# Mutating a minibinder against a nuclear transport factor 2 family protein

The target is a nuclear transport factor 2 family protein from a Planctomycetota bacterium.

Target sequence: MSISRETLQRYLDVHNAAIDAGDFAALVQLFAPDGELHFVGIDFGPFAGRDAIAAAFRERPPINKLALTSVTADGNKATAVYATAENPGERAGTLVLTTDDELIRRLTISVIKRPTDG

Starting binder sequence: SKEALKERLRKLAKKAIEEGMSANDYVYNLVQILISEEPERYKEYRALYGRLMKIVKEKEKKGEEVDFDEILRMALEAIN

Predicted complex (target, then binder):
């Protein structure tokens, strides 16, 4: 298992545990000190550095646990499709992660926007 | 104050109805306002999110419309 695949799995585990705890400090620490968090599909971020990433998690705290449905990893880059625990059979978006050693250099979370109810 | 928080939720509900916001986005935004204003109640508001989303899913499964005013009443009651 590549370092990037292991790091992505650790992100998911810490993310979901942080939701149970109501505390996201451990999630921030998975990022390199100058690491970056990017969102695609919503107007939020990007965030550079742990202070900005911590502020992002305070502004929009995760409330949905995530599960990976497919993962491709090569060297320091991993890409995954994810679903939420509430809709496990439905693709919610993608995660693209790059690593610097065992820390996250960049995480890009792509979010599929749901249609307006009609 | 609790009354100010309730008014923020009422404004969101009005905007959501006027703009045709999806039920999923509406519930998410209501709960995010609650957590933003009272982060010490994160676990309570996350449990509320689960209950509200269950209602949304049940309505979608039956092909029924979500009652945004009922959702609002549940969120307002949770503030107390």
């Amino acid at each position: 298992m590549s370092i990037s695949r292991e790091t992505l799995q650790r992100y998911l585990d810490v993310h979901n545990a942080a939701i149970d705890a109501g505390d996201f400090a451990a999630l921030v620490q998975l990022f390199a000190p100058d690491g970056e968090l990017h969102f695609v599909g919503i107007d939020f971020g990007p965030f550079a550095g742990r202070d900005a990433i911590a502020a992002a998690f305070r502004e929009r705290p995760p409330i949905n646990k995530l599960a990976l449905t497919s993962v491709t990893a090569d060297g320091n880059k991993a890409t995954a499709v994810y679903a939420t625990a509430e809709n496990p059979g439905e693709r919610a978006g993608t995660l693209v992660l790059t690593t610097d050693d065992e820390l996250i250099r960049r995480l890009t979370i792509s979010v599929i926007k749901r249609p307006t109810d009609g | 104050s609790k009354e100010a928080l309730k008014e923020r939720l009422r404004k969101l509900a009005k905007k959501a109805i006027e703009e045709g916001m999806s039920a999923n986005d509406y519930v998410y935004n209501l709960v995010q306002i609650l957590i933003s204003e009272e982060p010490e109640r994160y676990k309570e508001y996350r449990a509320l999110y689960g209950r509200l989303m269950k209602i949304v899913k049940e309505k979608e499964k039956k092909g029924e419309e979500v009652d945004f005013d009922e959702i609002l009443r549940m969120a307002l009651e949770a503030i107390n």

All structures and binding effects here are computed predictions, not laboratory measurements.

## Step 1

Binder Tyr42, in helix 3, contacts target Gly22, Phe24 and Ile63 and hydrogen-bonds to Pro62's backbone. Binder Glu60 lies near the target's like-charged Asp117. Does mutating tyrosine 42 to arginine and glutamate 60 to arginine strengthen, weaken or preserve binding?

Result: Weakens it greatly, by this estimate. No reliable complex emerges. Arginine may suit the ring's largely nonpolar surroundings poorly, though neither mutation is tested alone.

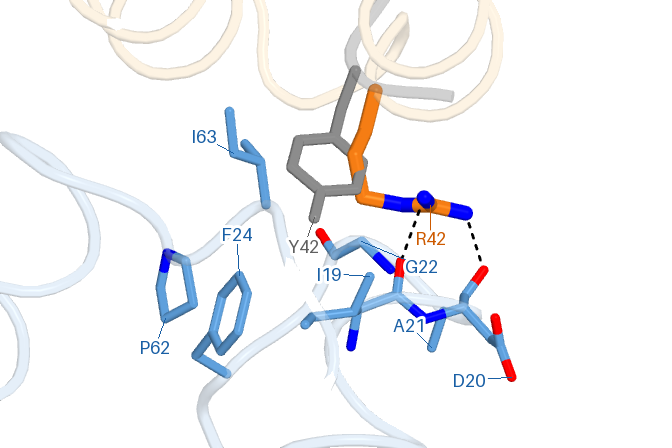
Tyrosine 42 to arginine near target Phe24, Pro62 and Ile63, with the old side chain gray, the new orange and the target blue. These views use one predicted model apiece and draw its polar contacts as dashes; the discussion ignores those that don't recur across predictions.

## Step 2

In binder helix 3, Arg46 contacts target Ile19 and hydrogen-bonds to Ile63's backbone, while Tyr49 contacts target Ile63 and hydrogen-bonds to Asn64. With arginine 46 to tyrosine and tyrosine 49 to tryptophan, is binding tighter, looser or the same?

Result: Much looser, as predicted. The binder's placement becomes uncertain, perhaps because both hydrogen-bonding groups are replaced.

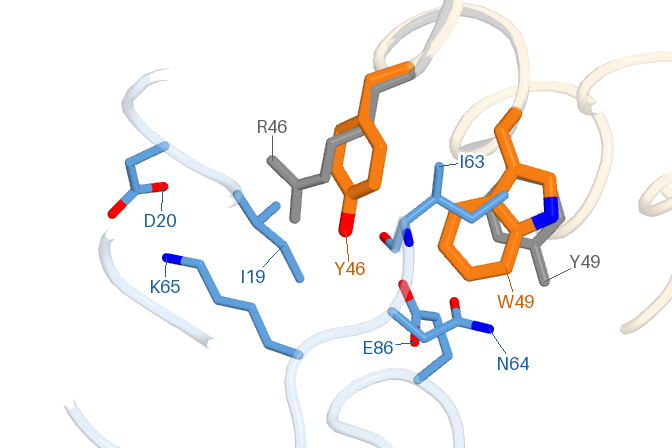
Arginine 46 to tyrosine and tyrosine 49 to tryptophan, overlaid on the earlier pose near target Ile19, Ile63 and Asn64.

## Step 3

Binder loop residue Met21 grazes target Thr116, and Gln32, in binder helix 2, hydrogen-bonds to target Pro61's backbone. What happens to affinity with methionine 21 to leucine and glutamine 32 to isoleucine?

Result: Predicted affinity rises, and this becomes the working design. Leu21 makes no lasting contact, while Ile32 nestles against target Arg60, Pro61 and Ile63. Covering this nonpolar patch plausibly outweighs the lost hydrogen bond, though both mutations could contribute.

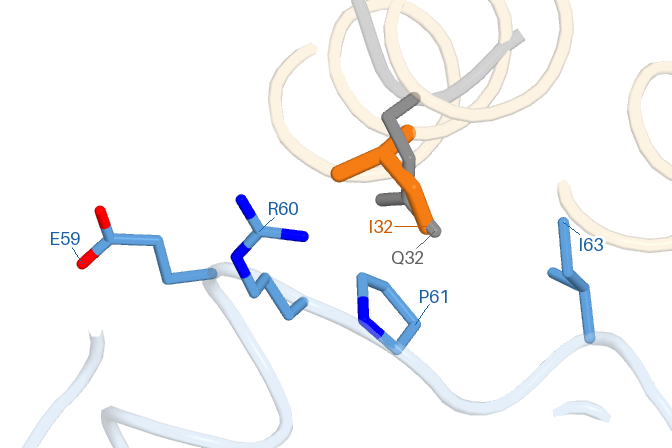
Glutamine 32 to isoleucine beside target Arg60, Pro61 and Ile63.

## Step 4

Binder Arg46 bridges target Ile19 and Ile63, and binder loop residue Glu64 brushes target Gly118. Does arginine 46 to valine with glutamate 64 to alanine improve binding, or is it a liability?

Result: A large predicted liability. No dependable arrangement appears. Valine lacks arginine's reach and hydrogen-bond donors, which seems likelier to matter than the marginal loop contact.

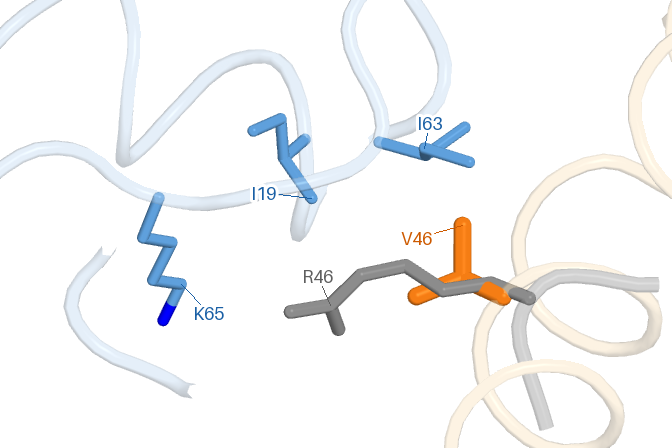
Arginine 46 to valine near target Ile19 and Ile63.

## Step 5

Binder Tyr42 now also touches target Ile19, and it and Arg46 bond to the backbone of target Pro62 and Ile63, respectively. Would a variant with tyrosine 42 to tryptophan and arginine 46 to histidine outcompete the working design?

Result: No, it is predicted to lose badly. Its docking is unresolved. Both replacements can donate hydrogen bonds, but probably from unsuitable positions.

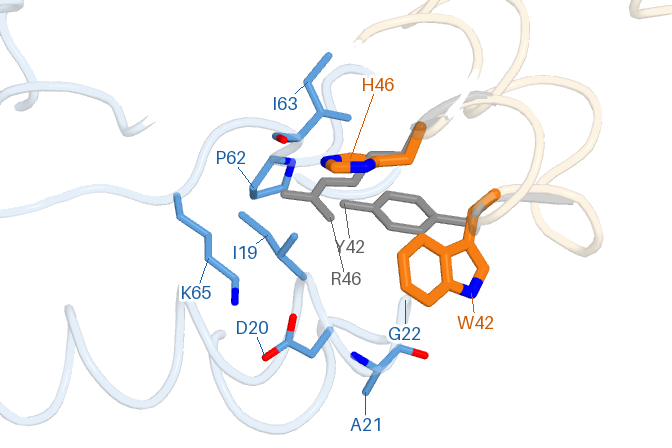
Tyrosine 42 to tryptophan and arginine 46 to histidine, overlaid on the earlier pose near target Ile19, Pro62 and Ile63.

## Step 6

In binder helix 2, Asn24 rests against target Arg114, and Ser36 against target Glu59. Do asparagine 24 to glycine and serine 36 to threonine tend to improve or spoil binding?

Result: They tend to spoil predicted binding. Gly24 loses contact and Thr36 meets target Pro61. Binder Lys57 loses its salt bridge to target Glu86, and binder Arg46 approaches the target's like-charged Lys65. Both shifts may contribute.

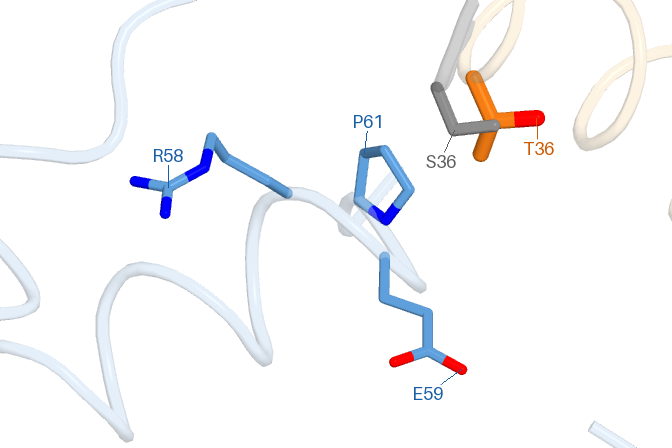
Serine 36 to threonine near target Glu59 and Pro61.

## Step 7

Binder Ser36 touches target Glu59, and binder Tyr49 hydrogen-bonds to target Asn64. Do serine 36 to tyrosine and tyrosine 49 to phenylalanine strengthen, weaken or preserve binding?

Result: They weaken it sharply, by this estimate. The binder shifts, Tyr36 only skims target Glu59, and binder Lys57's salt bridge breaks. Phe49 still contacts target Ile63 and Asn64 without the hydrogen bond, suggesting that tyrosine's hydroxyl helps fix the orientation.

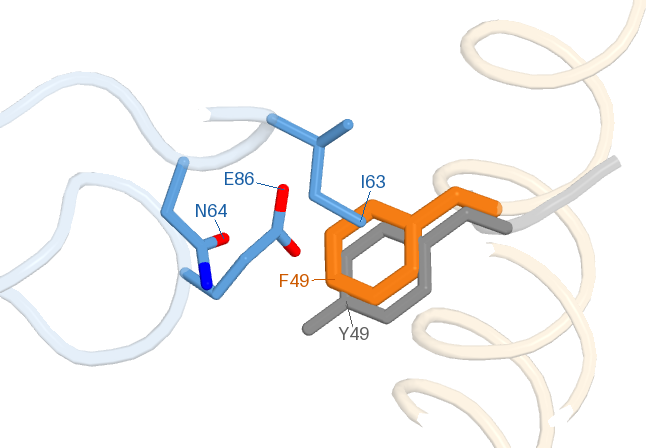
Tyrosine 49 to phenylalanine beside target Ile63 and Asn64.

## Step 8

Binder Arg46 bonds to target Ile63's backbone. Farther along helix 3, binder Lys57 engages both the backbone and the charge of target Glu86. With arginine 46 to tyrosine and lysine 57 to alanine, is binding tighter, looser or the same?

Result: Far looser, in the model. Tyr46 contacts target Ile19 and Ile63 without the hydrogen bond, and Ala57 disengages. Binder Tyr42 leaves target Phe24 and switches its backbone bond from Pro62 to Ile19. Binder Val31 gains contact with target Ile63, but packing apparently cannot replace the polar anchors.

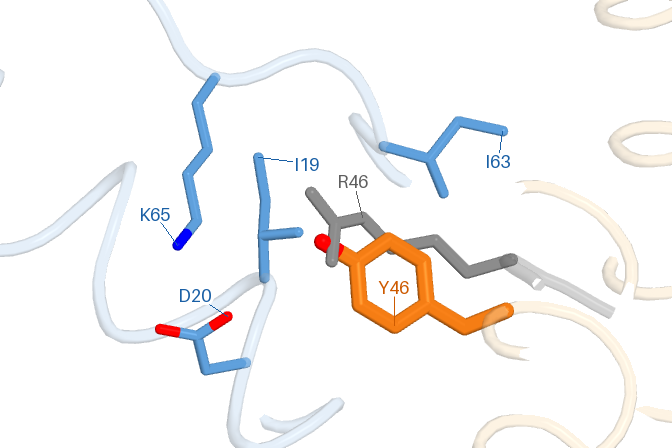
Arginine 46 to tyrosine beside target Ile19 and Ile63.

## Step 9

Tyr28, in binder helix 2, leans on target Ile63, and binder Glu64 grazes target Gly118. What happens to affinity with tyrosine 28 to phenylalanine and glutamate 64 to aspartate?

Result: Predicted affinity falls steeply. Phe28 retains the contact and Asp64 loses only a faint one, so the contacts do not explain the drop.

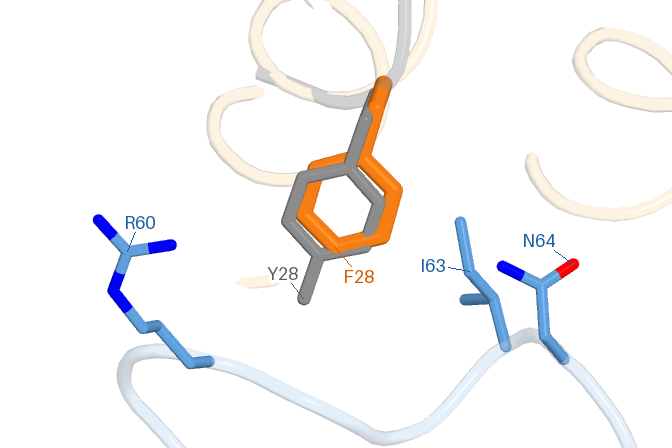
Tyrosine 28 to phenylalanine near target Arg60, Ile63 and Asn64.

## Step 10

Binder Asn24 contacts target Arg114, and binder Arg46 spans target Ile19 and Ile63. Does asparagine 24 to glycine with arginine 46 to alanine improve binding, or is it a liability?

Result: A severe predicted liability. The binder finds no convincing position. Gly24 permits a defined complex in step 6, which points toward the loss of Arg46.

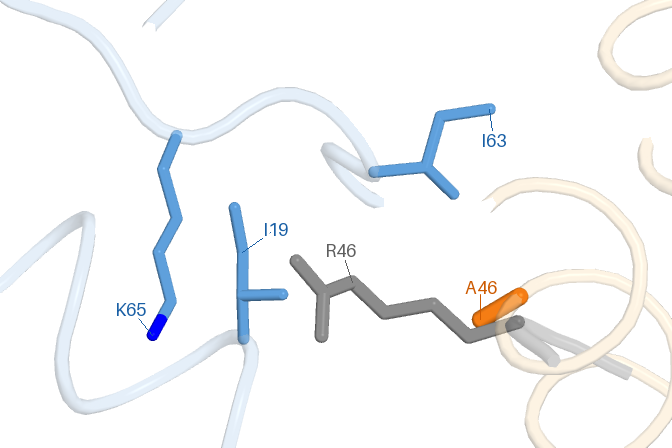
Arginine 46 to alanine near target Ile19 and Ile63.

## Step 11

Binder Asn24 and Tyr28 touch target Arg114 and Ile63, respectively. Would a variant with asparagine 24 to arginine and tyrosine 28 to phenylalanine outcompete the working design?

Result: No, it is predicted to lose. Phe28 keeps its contact, and binder Arg24 and Tyr49 gain hydrogen bonds to target Asn87 and Glu86, respectively. These may not repay the loss of binder Lys57's salt bridge.

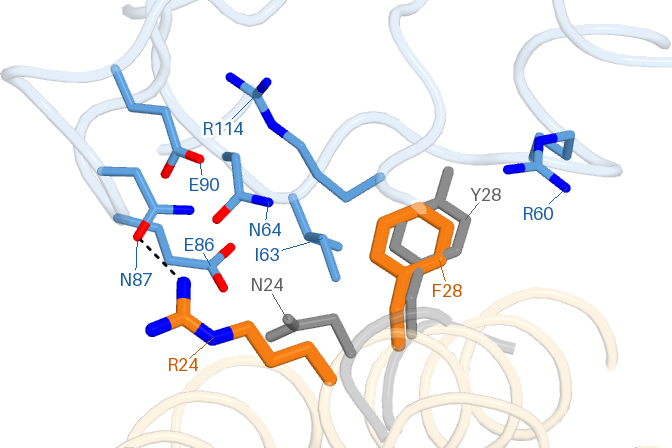
Asparagine 24 to arginine and tyrosine 28 to phenylalanine near target Ile63, Asn87 and Arg114.

## Step 12

Val31, in binder helix 2, lightly touches target Ile63, while binder Tyr49 contacts target Ile63 and Asn64. Do valine 31 to isoleucine and tyrosine 49 to tryptophan tend to improve or spoil binding?

Result: They spoil predicted binding badly. As with Trp49 in step 2, no trustworthy complex forms. Added bulk may crowd target Ile63, and the hydroxyl that bonds to Asn64 is gone.

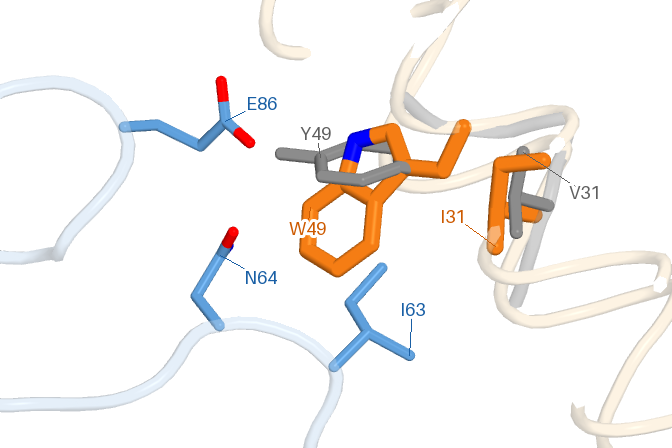
Valine 31 to isoleucine and tyrosine 49 to tryptophan, overlaid on the earlier pose near target Ile63 and Asn64.

## Step 13

Binder Tyr28 and Arg46 both engage target Ile63. Do tyrosine 28 to methionine and arginine 46 to glutamine strengthen, weaken or preserve binding?

Result: They weaken it greatly, by this estimate. The binding geometry is undetermined. Glutamine may be too short for the backbone bond, and losing the ring may also cost packing.

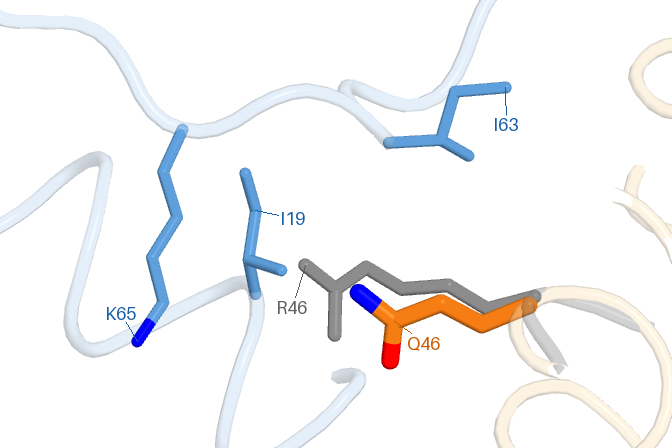
Arginine 46 to glutamine, overlaid on the earlier pose near target Ile19 and Ile63.

## Step 14

Binder Arg46 hydrogen-bonds to target Ile63's backbone, and binder Glu64 skims target Gly118. With arginine 46 to glutamate and glutamate 64 to aspartate, is binding tighter, looser or the same?

Result: Much looser, as computed. No credible docking remains. Glutamate cannot donate to a backbone carbonyl, a likely cause, although Asp64 also accompanies the large drop in step 9.

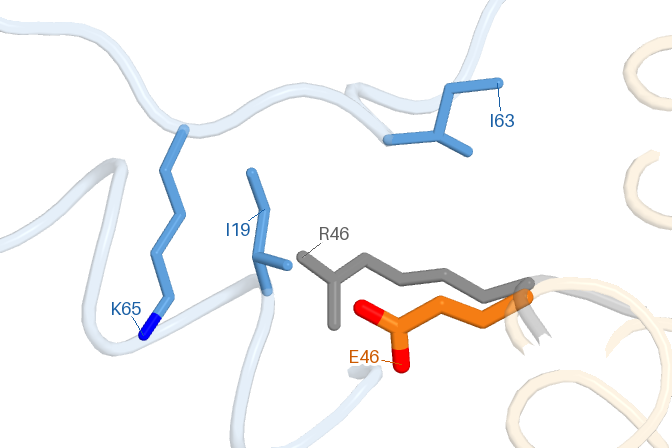
Arginine 46 to glutamate near target Ile19, Ile63 and Lys65.

## Step 15

Binder loop residue Ser22 brushes target Pro115 and Thr116, and Lys43, in binder helix 3, brushes target Asp20 and Ala21. What happens to affinity with serine 22 to asparagine and lysine 43 to methionine?

Result: Predicted affinity falls. Asn22 settles against target Thr116, Met43 grazes target Ile19 and Asp20, and binder Glu60 gains a salt bridge to target Arg114. However, binder Ile32 leaves target Ile63, so peripheral gains may come at the cost of central packing.

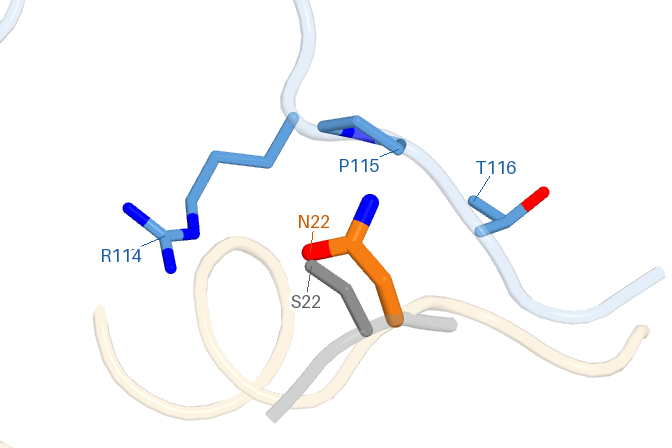
Serine 22 to asparagine beside target Pro115 and Thr116.

## Step 16

Binder Tyr42 sits among target Ile19, Gly22, Phe24 and Ile63, bonding to Pro62's backbone. Binder Glu60 has no lasting partner. Does tyrosine 42 to isoleucine with glutamate 60 to lysine improve binding, or is it a liability?

Result: A major predicted liability. The binder cannot be placed reliably. Every Tyr42 replacement tried ends this way, suggesting that its particular ring and hydroxyl matter, though each has an accompanying mutation.

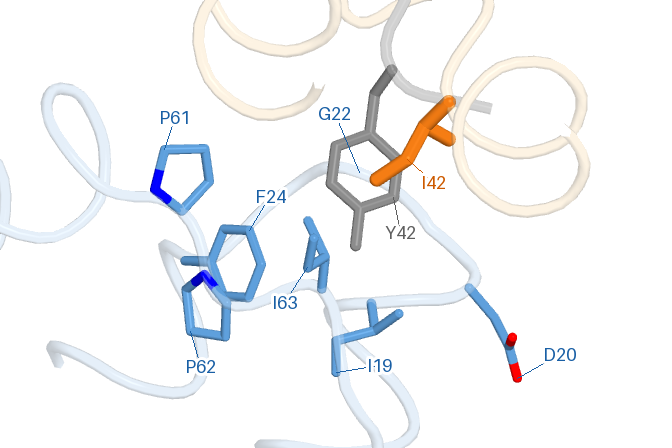
Tyrosine 42 to isoleucine near target Phe24, Pro62 and Ile63.

## Step 17

Binder Ser36 rests against target Glu59, while Lys62, in binder helix 3, has no persistent target contact. Would a variant with serine 36 to arginine and lysine 62 to asparagine outcompete the working design?

Result: Yes, it is predicted to win, and it becomes the working design. Arg36 lies along target Glu59, forming a salt bridge and a backbone hydrogen bond. Asn62 stays clear of the target, so the charge pairing is the likelier cause.

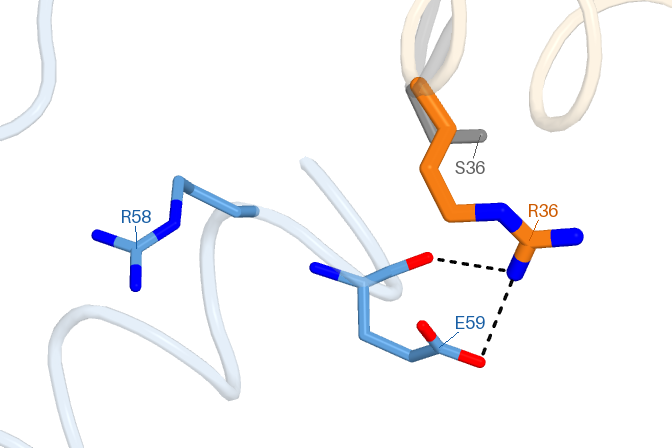
Serine 36 to arginine beside target Arg58 and Glu59.

## What the predictions favor

The best design carries the mutations from steps 3 and 17. It has a confidently modelled interface and far better predicted binding than the start.

Final binder sequence: SKEALKERLRKLAKKAIEEGLSANDYVYNLVIILIREEPERYKEYRALYGRLMKIVKEKEKNGEEVDFDEILRMALEAIN

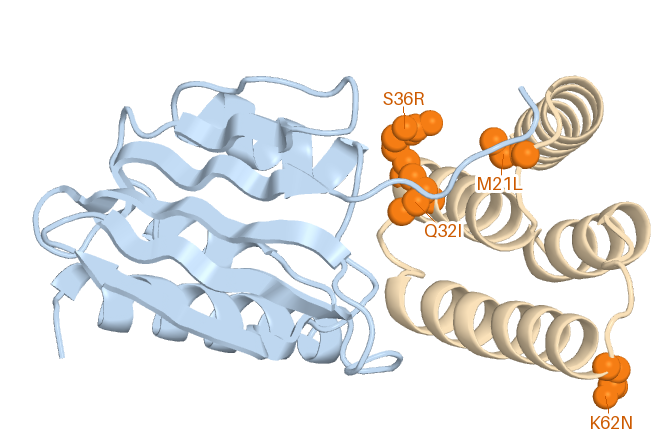
The final complex, with the target pale blue, the binder pale orange and side chains that differ from the start as orange spheres.

The predictions favor nonpolar cover over target Pro61 and Ile63, supplied by binder Tyr28, Ile32 and Ile35. Around it, they favor side chains that both pack and hydrogen-bond: binder Tyr42 to target Pro62's backbone, Arg46 to Ile63's backbone and Tyr49 to Asn64. At the edges, they favor long, positive side chains, with binder Arg36 meeting target Glu59 and binder Lys57 meeting target Glu86.

Although every mutation is tested in a pair, the pattern argues against replacing binder Tyr42, Arg46 or Tyr49, or even Tyr28, with similar residues or dissimilar ones. It also argues against gaining peripheral contacts at the expense of the salt bridge to target Glu86 or the packing on target Ile63.